# A nanobody against a Sphingomonas response regulator

The target is a response regulator from Sphingomonas, possibly a single domain of it: MCHALIIEDEPFIALGIQDLLEEQGVDTVDIAATEDEAVHSALSRQPDLITADVTLLDGNGPAAVGKIRDELGEIPVIYITGTPDRIPSLPRSSAILIKPFSAGLFRKTFAEAVEGEASGC

The starting nanobody, numbered sequentially along its chain like the target: QVQLQESGGGLVQAGGSLRLSCAASGQISNLLAMGWFRQAPGKEREFVALIRRRDGSTYYADSVQGRFTISRDNAETTVYLQMNSLKPEDTAVYYCAALSRGPDSTTSFGPYWGQGTQVTVSS

Structure prediction before any mutation:
Amino acid sequence: MCHALIIEDEPFIALGIQDLLEEQGVDTVDIAATEDEAVHSALSRQPDLITADVTLLDGNGPAAVGKIRDELGEIPVIYITGTPDRIPSLPRSSAILIKPFSAGLFRKTFAEAVEGEASGC
Amino acid sequence: QVQLQESGGGLVQAGGSLRLSCAASGQISNLLAMGWFRQAPGKEREFVALIRRRDGSTYYADSVQGRFTISRDNAETTVYLQMNSLKPEDTAVYYCAALSRGPDSTTSFGPYWGQGTQVTVSS
């Protein structure tokens, strides 16, 4: 079973990411619109992969990911951004997709992200 | 490459109802979701409701939950927004939106937009 967490506060964007993840064989998805929701969701049901928008209305994706990793250890992350210069230094199991991106680039990025040992995908 | 045509806006008294329609045409085989946003004078455009094409699941802004219902026709190319218990603060231009991919695997995530339809709720 592959479970993903989408950290995104724009509903249409979150559903678009969900459709792309489902095409890659992700079995279940949670969507969080804020940093606090993301942390609570991850602690309630640990994700095998996180996709994170860099900027949220209430908080930011990298901060949410940092808190989640502090509690749960390394989880693969794909950052999705229109502003790539705002992403902190990337630990292992992190990737970046710059908007706009193709479904093909998403598929490749997903495949590379989940090749890690920590992934259930 | 997706064209959206809204209809159904108008003037209604508080407590009343309106039904908006939005028909999608063009390259609709790649539609992922359709929905509605609104923009009141002096405010930013805000999300109202959407319906996911794959399974018909729906999502609503907190401000309209329980009062508005999004639905679609059998062909899944027209969506409707049933707006009940309307309040003056629902006054806005309502925009249909469609999330779609491009014709091959080079898709951006941005929605396509309709031209908008005015909804005015008088007290």

All structures and binding effects described here were predicted by computation, and none was measured.

## 1. Arg101Leu + Ser108Ala

The calculation disfavored this candidate relative to the starting design. In the binder's CDR3, Arg101 had formed a salt bridge with target Glu23, while Ser108 only grazed target Pro100. The mutant could not be placed reliably on the target. Leucine cannot form that salt bridge, but the two mutations came together, so neither could be blamed alone.

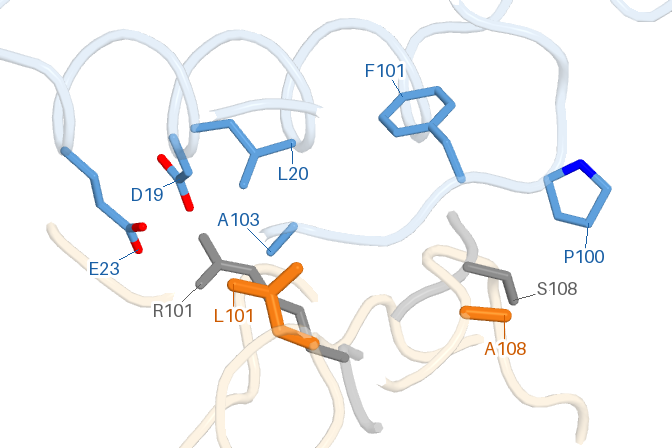
Arg101Leu + Ser108Ala near target Glu23 and Pro100, with old side chains in gray, new ones in orange and target residues in blue. Dashes in these pictures mark polar contacts in a single prediction; the discussion ignores those that don't recur across predictions.

## 2. Arg101Leu + Thr107Arg

This pair came out about level with the starting design, which remained the running best. Binder Leu101 gave up the Glu23 salt bridge and lay against target Leu20, Phe101, Ser102 and Ala103. The new arginine rested on target Pro100, and binder Asp104 gained a hydrogen bond to the backbone of target Gly104. The salt bridge was therefore dispensable here, perhaps because the new contacts compensated.

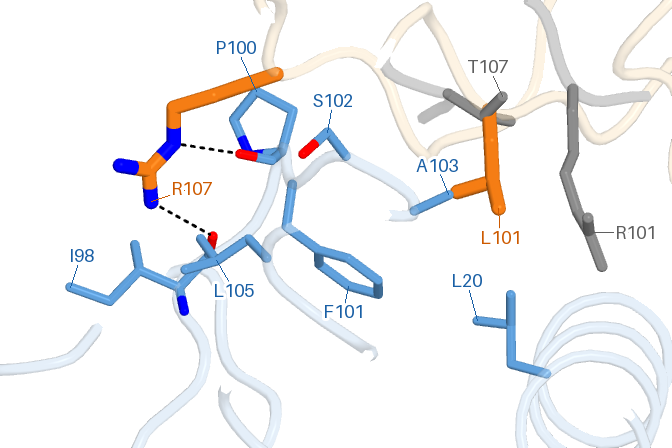
Arg101Leu + Thr107Arg with target Leu20, Pro100, Phe101, Ser102 and Ala103.

## 3. Ala97Val

Ala97Val was disfavored. The alanine, at the base of CDR3, had sat against target Phe12, and with valine there was no dependable model of the complex. A branched side chain may be too bulky so close to that ring.

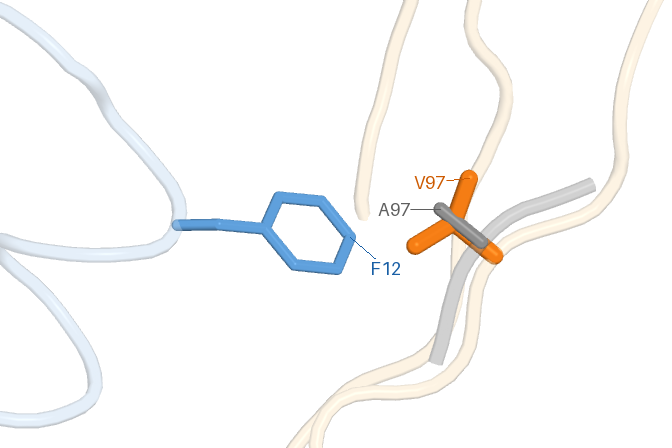
Ala97Val beside target Phe12.

## 4. Leu32Ile + Arg54Thr

The calculation favored this candidate, and it became the running best, carrying both mutations forward. In CDR1, Ile32 leaned on target Asp19 as leucine had. In CDR2, Thr54 lost the arginine's salt bridge to target Glu22 and made no lasting contact of its own, although binder Arg52 still paired with that glutamate. These contacts did not explain the gain or show which mutation supplied it.

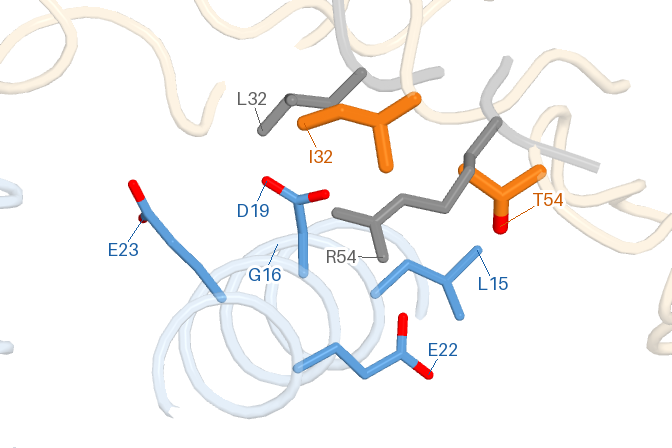
Leu32Ile + Arg54Thr with target Leu15, Asp19 and Glu22.

## 5. Leu99Phe

Leu99Phe made little difference and was not kept. Either side chain at this CDR3 position touched target Phe12. Nearby, binder Ile32 shifted from target Asp19 to Leu15, Arg52 replaced Arg101 as the binder's partner for Asp19, and binder Ala97 lost touch with Phe12. The larger ring seemed to rearrange contacts without a net benefit.

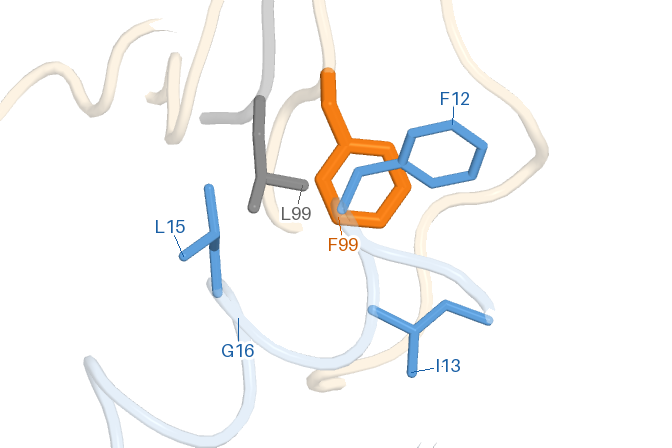
Leu99Phe with target Phe12, Ile13, Leu15 and Gly16.

## 6. Thr107Lys

The calculation was indifferent to Thr107Lys, so the running best stood. The CDR3 threonine had no persistent contact with the target, and lysine only brushed target Pro100 and Phe101. The position was probably too peripheral for the added length and charge to matter.

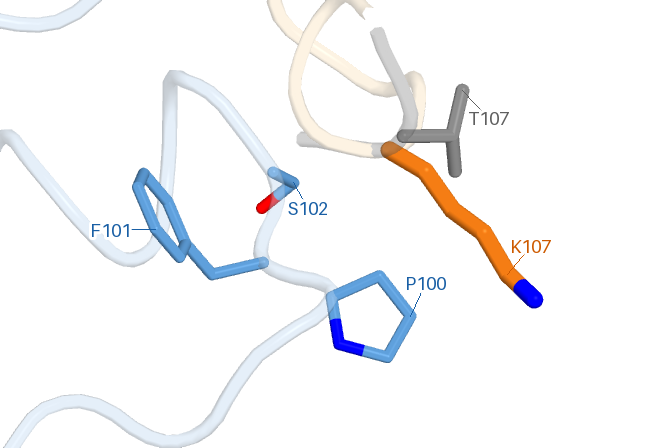
Thr107Lys near target Pro100, Phe101 and Ser102, with the old binder laid onto the new pose.

## 7. Ile32Glu

This mutation was strongly disfavored. Binder Ile32 had rested against target Asp19, and the glutamate variant yielded no trustworthy binding arrangement. Charge repulsion is a likely cause, since the mutation put an acid beside Asp19 on a helix that also carries Glu22 and Glu23.

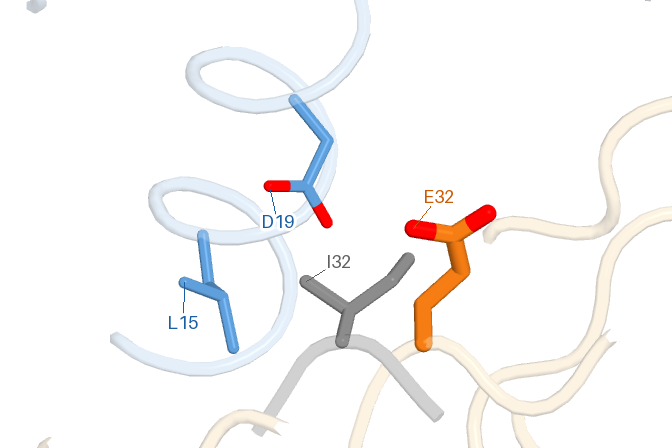
Ile32Glu with target Leu15 and Asp19.

## 8. Ile32Lys + Leu50Ser

The pair was disfavored against the running best. Binder Lys32 kept the contact with target Asp19 and added a salt bridge to it. In CDR2, however, Leu50 had covered target Pro11, Phe12 and Leu15, whereas serine reached only Phe12. Losing this hydrophobic cover plausibly outweighed the new charge pair, though the lysine may have carried its own cost.

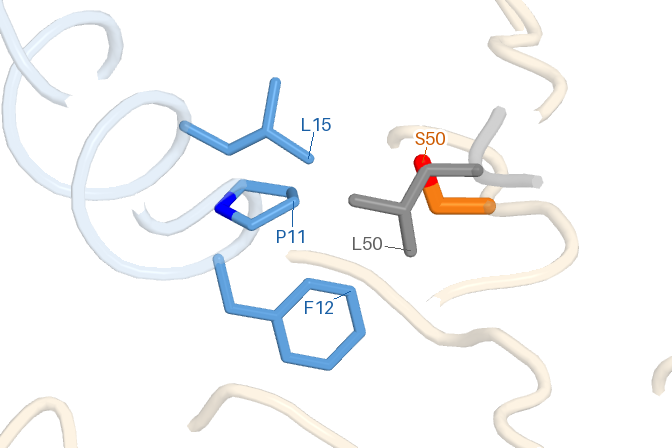
Leu50Ser with target Pro11, Phe12 and Leu15.

## 9. Thr106Phe + Phe109Tyr

Neither favored nor disfavored, this candidate was set aside. Binder Phe109 had contacted target Ile13, Gly16 and Phe101, but tyrosine held no stable contact. Meanwhile position 106, previously at the fringe of the interface, placed its new phenylalanine against target Gly16, Leu20 and Phe101. One CDR3 ring appeared to stand in for another on much the same surface.

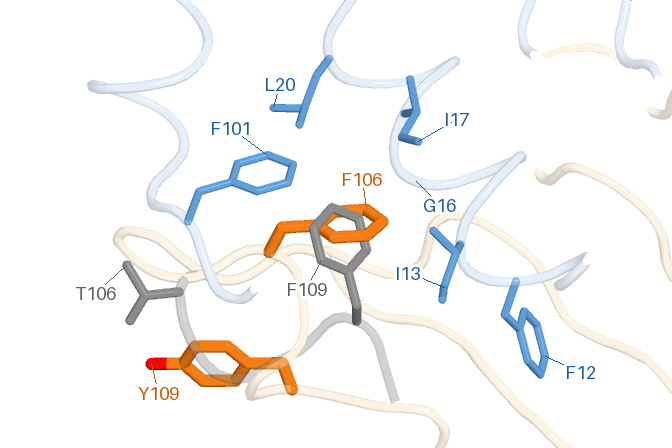
Thr106Phe + Phe109Tyr with target Ile13, Gly16, Leu20 and Phe101, with the old binder laid onto the new pose.

## 10. Leu99Gln + Pro111Met

These mutations left the prediction essentially unchanged and were not adopted. Both CDR3 positions stayed against target Phe12, and Gln99 added a hydrogen bond to its backbone. Binder Ala33 and Phe47 came into contact with Phe12 as Ala97 withdrew. Position 99 could evidently accept a polar side chain, at least alongside Met111.

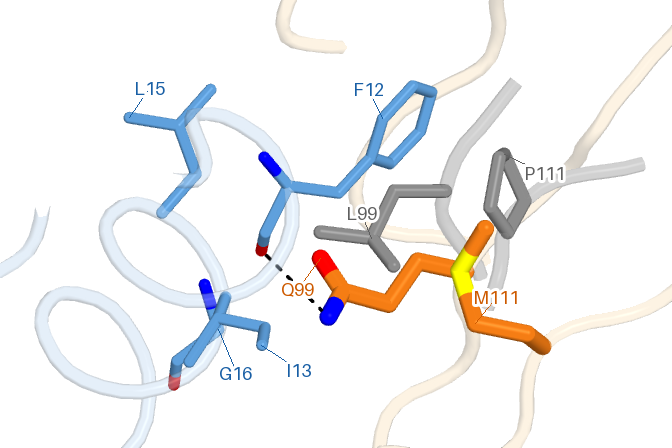
Leu99Gln + Pro111Met with target Phe12, Ile13, Leu15 and Gly16.

## 11. Tyr59Leu

The calculation showed no real preference for Tyr59Leu, and tyrosine stayed. This CDR2 residue had touched target Leu15 and Ile31 and hydrogen-bonded to Gln18. Leucine exchanged all of that for contact with target Pro11, suggesting that the hydrogen bond was not critical.

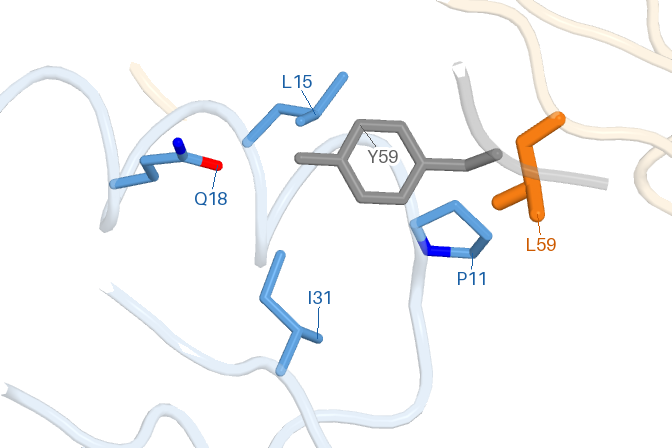
Tyr59Leu with target Pro11, Leu15, Gln18 and Ile31.

## 12. Arg101Tyr

Arg101Tyr was disfavored by the calculation. In the running best, the arginine formed salt bridges with target Asp19 and Glu23, whereas tyrosine lay against target Leu20. Binder Arg52 picked up Asp19 but lost its contact with target Gln18. The lost charge pairing may have gone insufficiently compensated here, unlike in candidate 2, where a second mutation accompanied the change.

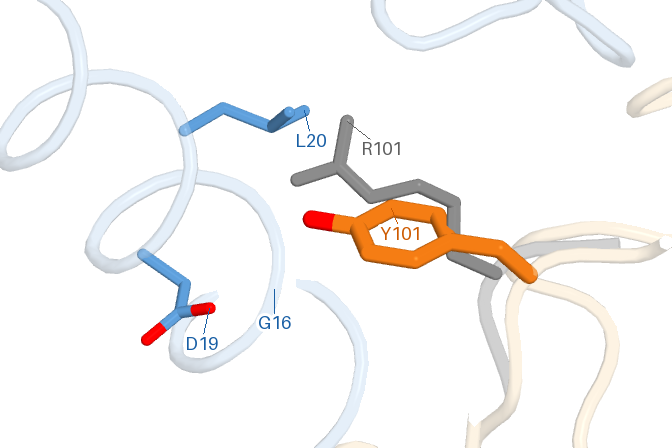
Arg101Tyr with target Gly16, Asp19 and Leu20, with the old binder laid onto the new pose.

## 13. Pro111Tyr

The calculation strongly favored Pro111Tyr, which joined the running best. Like proline, tyrosine contacted target Phe12, but it offered a broad aromatic face. Earlier in CDR3, Ser108 now settled against target Phe101 and hydrogen-bonded to its backbone, including through its own main chain. Tyrosine may have fitted Phe12 better, and removing proline's backbone constraint may have let the loop reach Phe101.

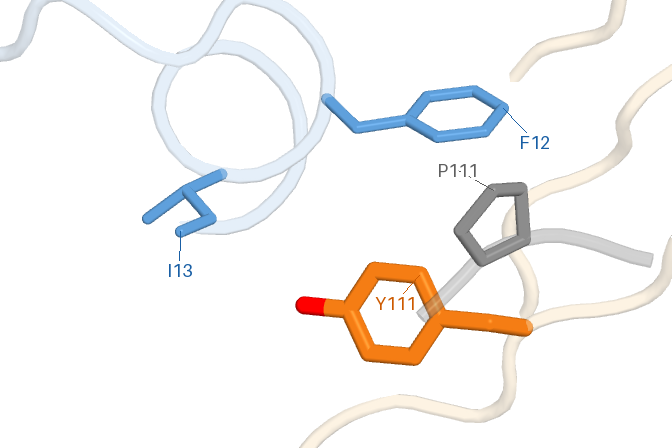
Pro111Tyr with target Phe12 and Ile13.

## 14. Ile32Arg + Arg52Tyr

This combination was heavily disfavored. Binder Ile32 had touched target Asp19, while Arg52 lay along target Gln18 and formed a salt bridge with Glu22. The mutant had no reliably predicted position on the target. An arginine at 32 did not make up for the one removed from 52, and either mutation could have caused the damage.

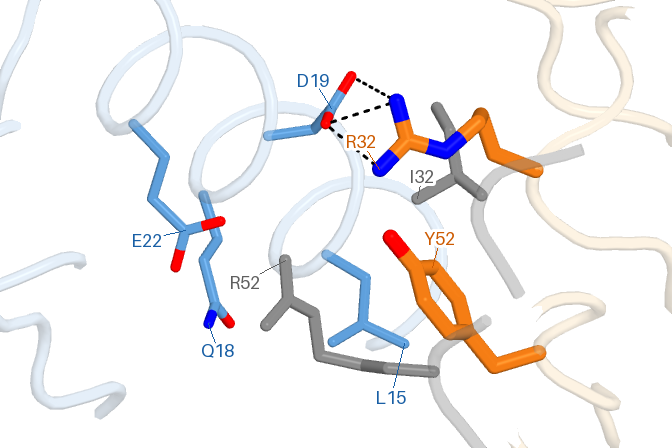
Ile32Arg + Arg52Tyr with target Leu15, Gln18, Asp19 and Glu22.

## 15. Arg52Gln

On its own, Arg52Gln was also strongly disfavored. Glutamine lost the salt bridge to target Glu22 and merely skimmed target Leu15 and Gln18. Being polar but shorter and uncharged, it pointed to a need for arginine's reach and positive charge, which would also fit the result with tyrosine in candidate 14.

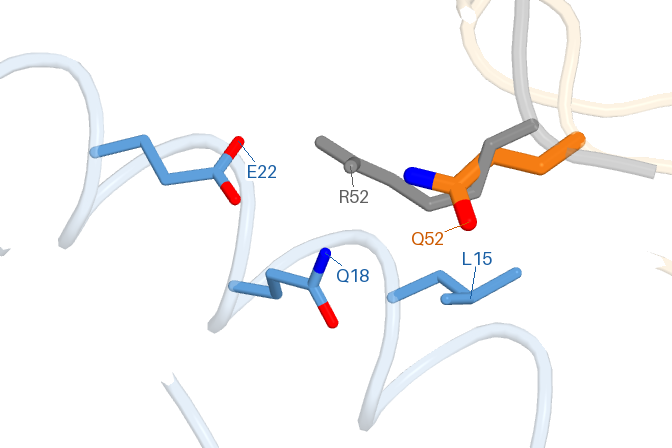
Arg52Gln with target Leu15, Gln18 and Glu22.

## 16. Met34Arg + Ser108Ala

Favored by the calculation, this pair was carried into the running best. In CDR1, Arg34 just reached target Phe12, where methionine had made no regular contact. Binder Ala108 lost serine's side-chain hydrogen bond but kept the main-chain one to target Phe101, and it touched both Phe101 and Ser102.

Elsewhere, binder Ala33 met Phe12, and binder Asp104 gained backbone hydrogen bonds with target Ser102 and Gly104. A better-seated CDR3 could explain the gain, though neither mutation was isolated. Ser108Ala had also been part of disfavored candidate 1, so its value may depend on its surroundings.

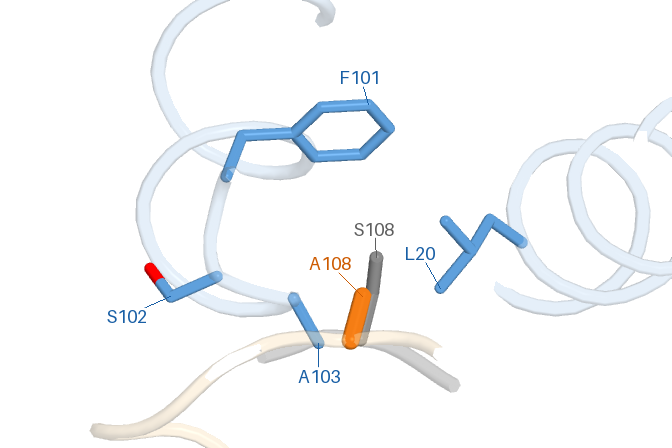
Ser108Ala with target Leu20, Phe101, Ser102 and Ala103.

## 17. Thr107Asn + Phe109Tyr

The calculation disfavored this candidate. Binder position 107 remained marginal, while Tyr109 kept target Gly16 and Leu20 but traded Ile17 for Phe101. Binder Asp104 lost its main-chain hydrogen bond to target Gly104, and Ala108 lost contact with target Ser102. The tyrosine hydroxyl may suit this nonpolar patch poorly, with no Phe106 to compensate as in candidate 9, but the asparagine could also have disturbed the loop.

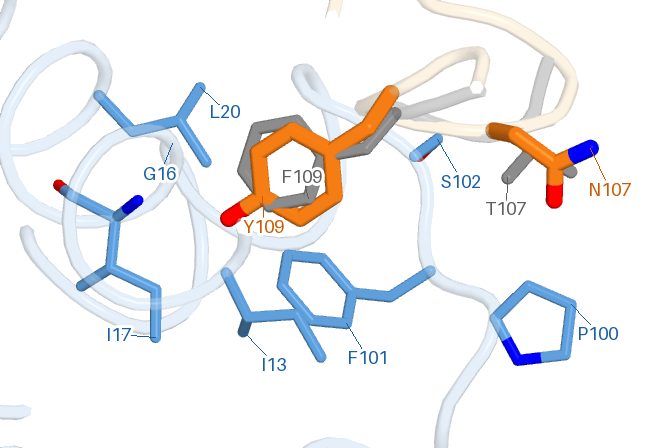
Thr107Asn + Phe109Tyr with target Gly16, Ile17, Leu20, Phe101 and Ser102.

## 18. Arg101Trp + Thr107Lys

This candidate was roughly even with the running best and was not kept. Binder Trp101 gave up the salt bridge to target Glu23 and lay across Asp19 and Leu20, while Lys107 made only glancing contact. Binder Asp104 lost its hydrogen bonds with target Ser102 and Gly104 and its salt bridge with target Arg107. Tryptophan's broad surface may have offset these losses. As in candidate 2, a tolerated replacement of binder Arg101 came with a new positive charge at 107, though the contacts did not establish a link.

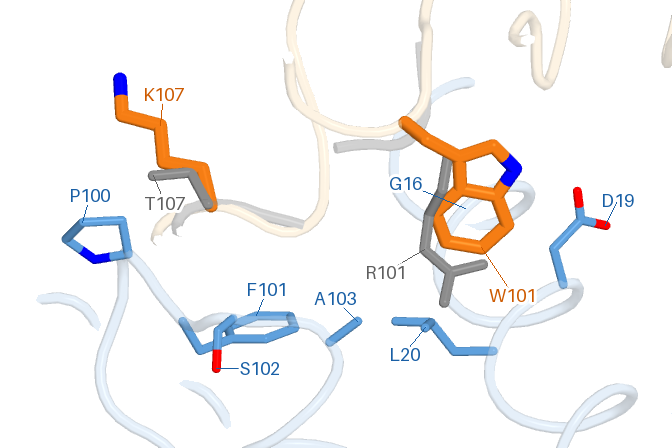
Arg101Trp + Thr107Lys with target Asp19, Leu20, Pro100, Phe101 and Ser102.

## The final design and what the target wants

The best design overall was candidate 16, which carried Leu32Ile, Met34Arg, Arg54Thr, Ser108Ala and Pro111Tyr. It was strongly favored over the starting design, and its interface was predicted with confidence.

Its sequence: QVQLQESGGGLVQAGGSLRLSCAASGQISNLIARGWFRQAPGKEREFVALIRRTDGSTYYADSVQGRFTISRDNAETTVYLQMNSLKPEDTAVYYCAALSRGPDSTTAFGYYWGQGTQVTVSS

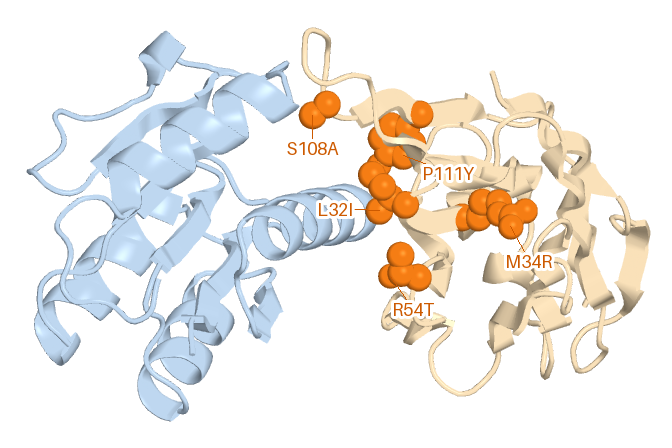
The whole final complex, with the target in pale blue, the binder in pale orange and side chains that differ from the start as orange spheres.

The predictions favored a largely hydrophobic enclosure for target Phe12 and its neighbors Pro11, Ile13 and Leu15. Binder Ala33, framework residues Phe37 and Phe47, Leu50, Leu99 and Tyr111 supplied it, and tyrosine at 111 was the clearest single gain. Further along the target helix, binder Ile32 met Leu15 and Gly16, and Phe109 covered Gly16, Ile17 and Leu20. Binder positions 59, 99 and 107 were comparatively permissive.

At the target's acidic patch, the predictions favored arginine at binder position 52, paired with Asp19 and Glu22. Binder Arg101, paired with Glu23, was more replaceable, and Arg54 was not required. They also favored a CDR3 lying along target Phe101 to Gly104, with main-chain hydrogen bonding from a small residue at 108 and from Asp104, which also paired with target Arg107.

The calculation argued against an acid at binder position 32, loss of the arginine at 52, valine at 97 and tyrosine alone at 101. Serine at 50, a basic residue at 32 and tyrosine at 109 also deserve caution, although each was seen only alongside another mutation.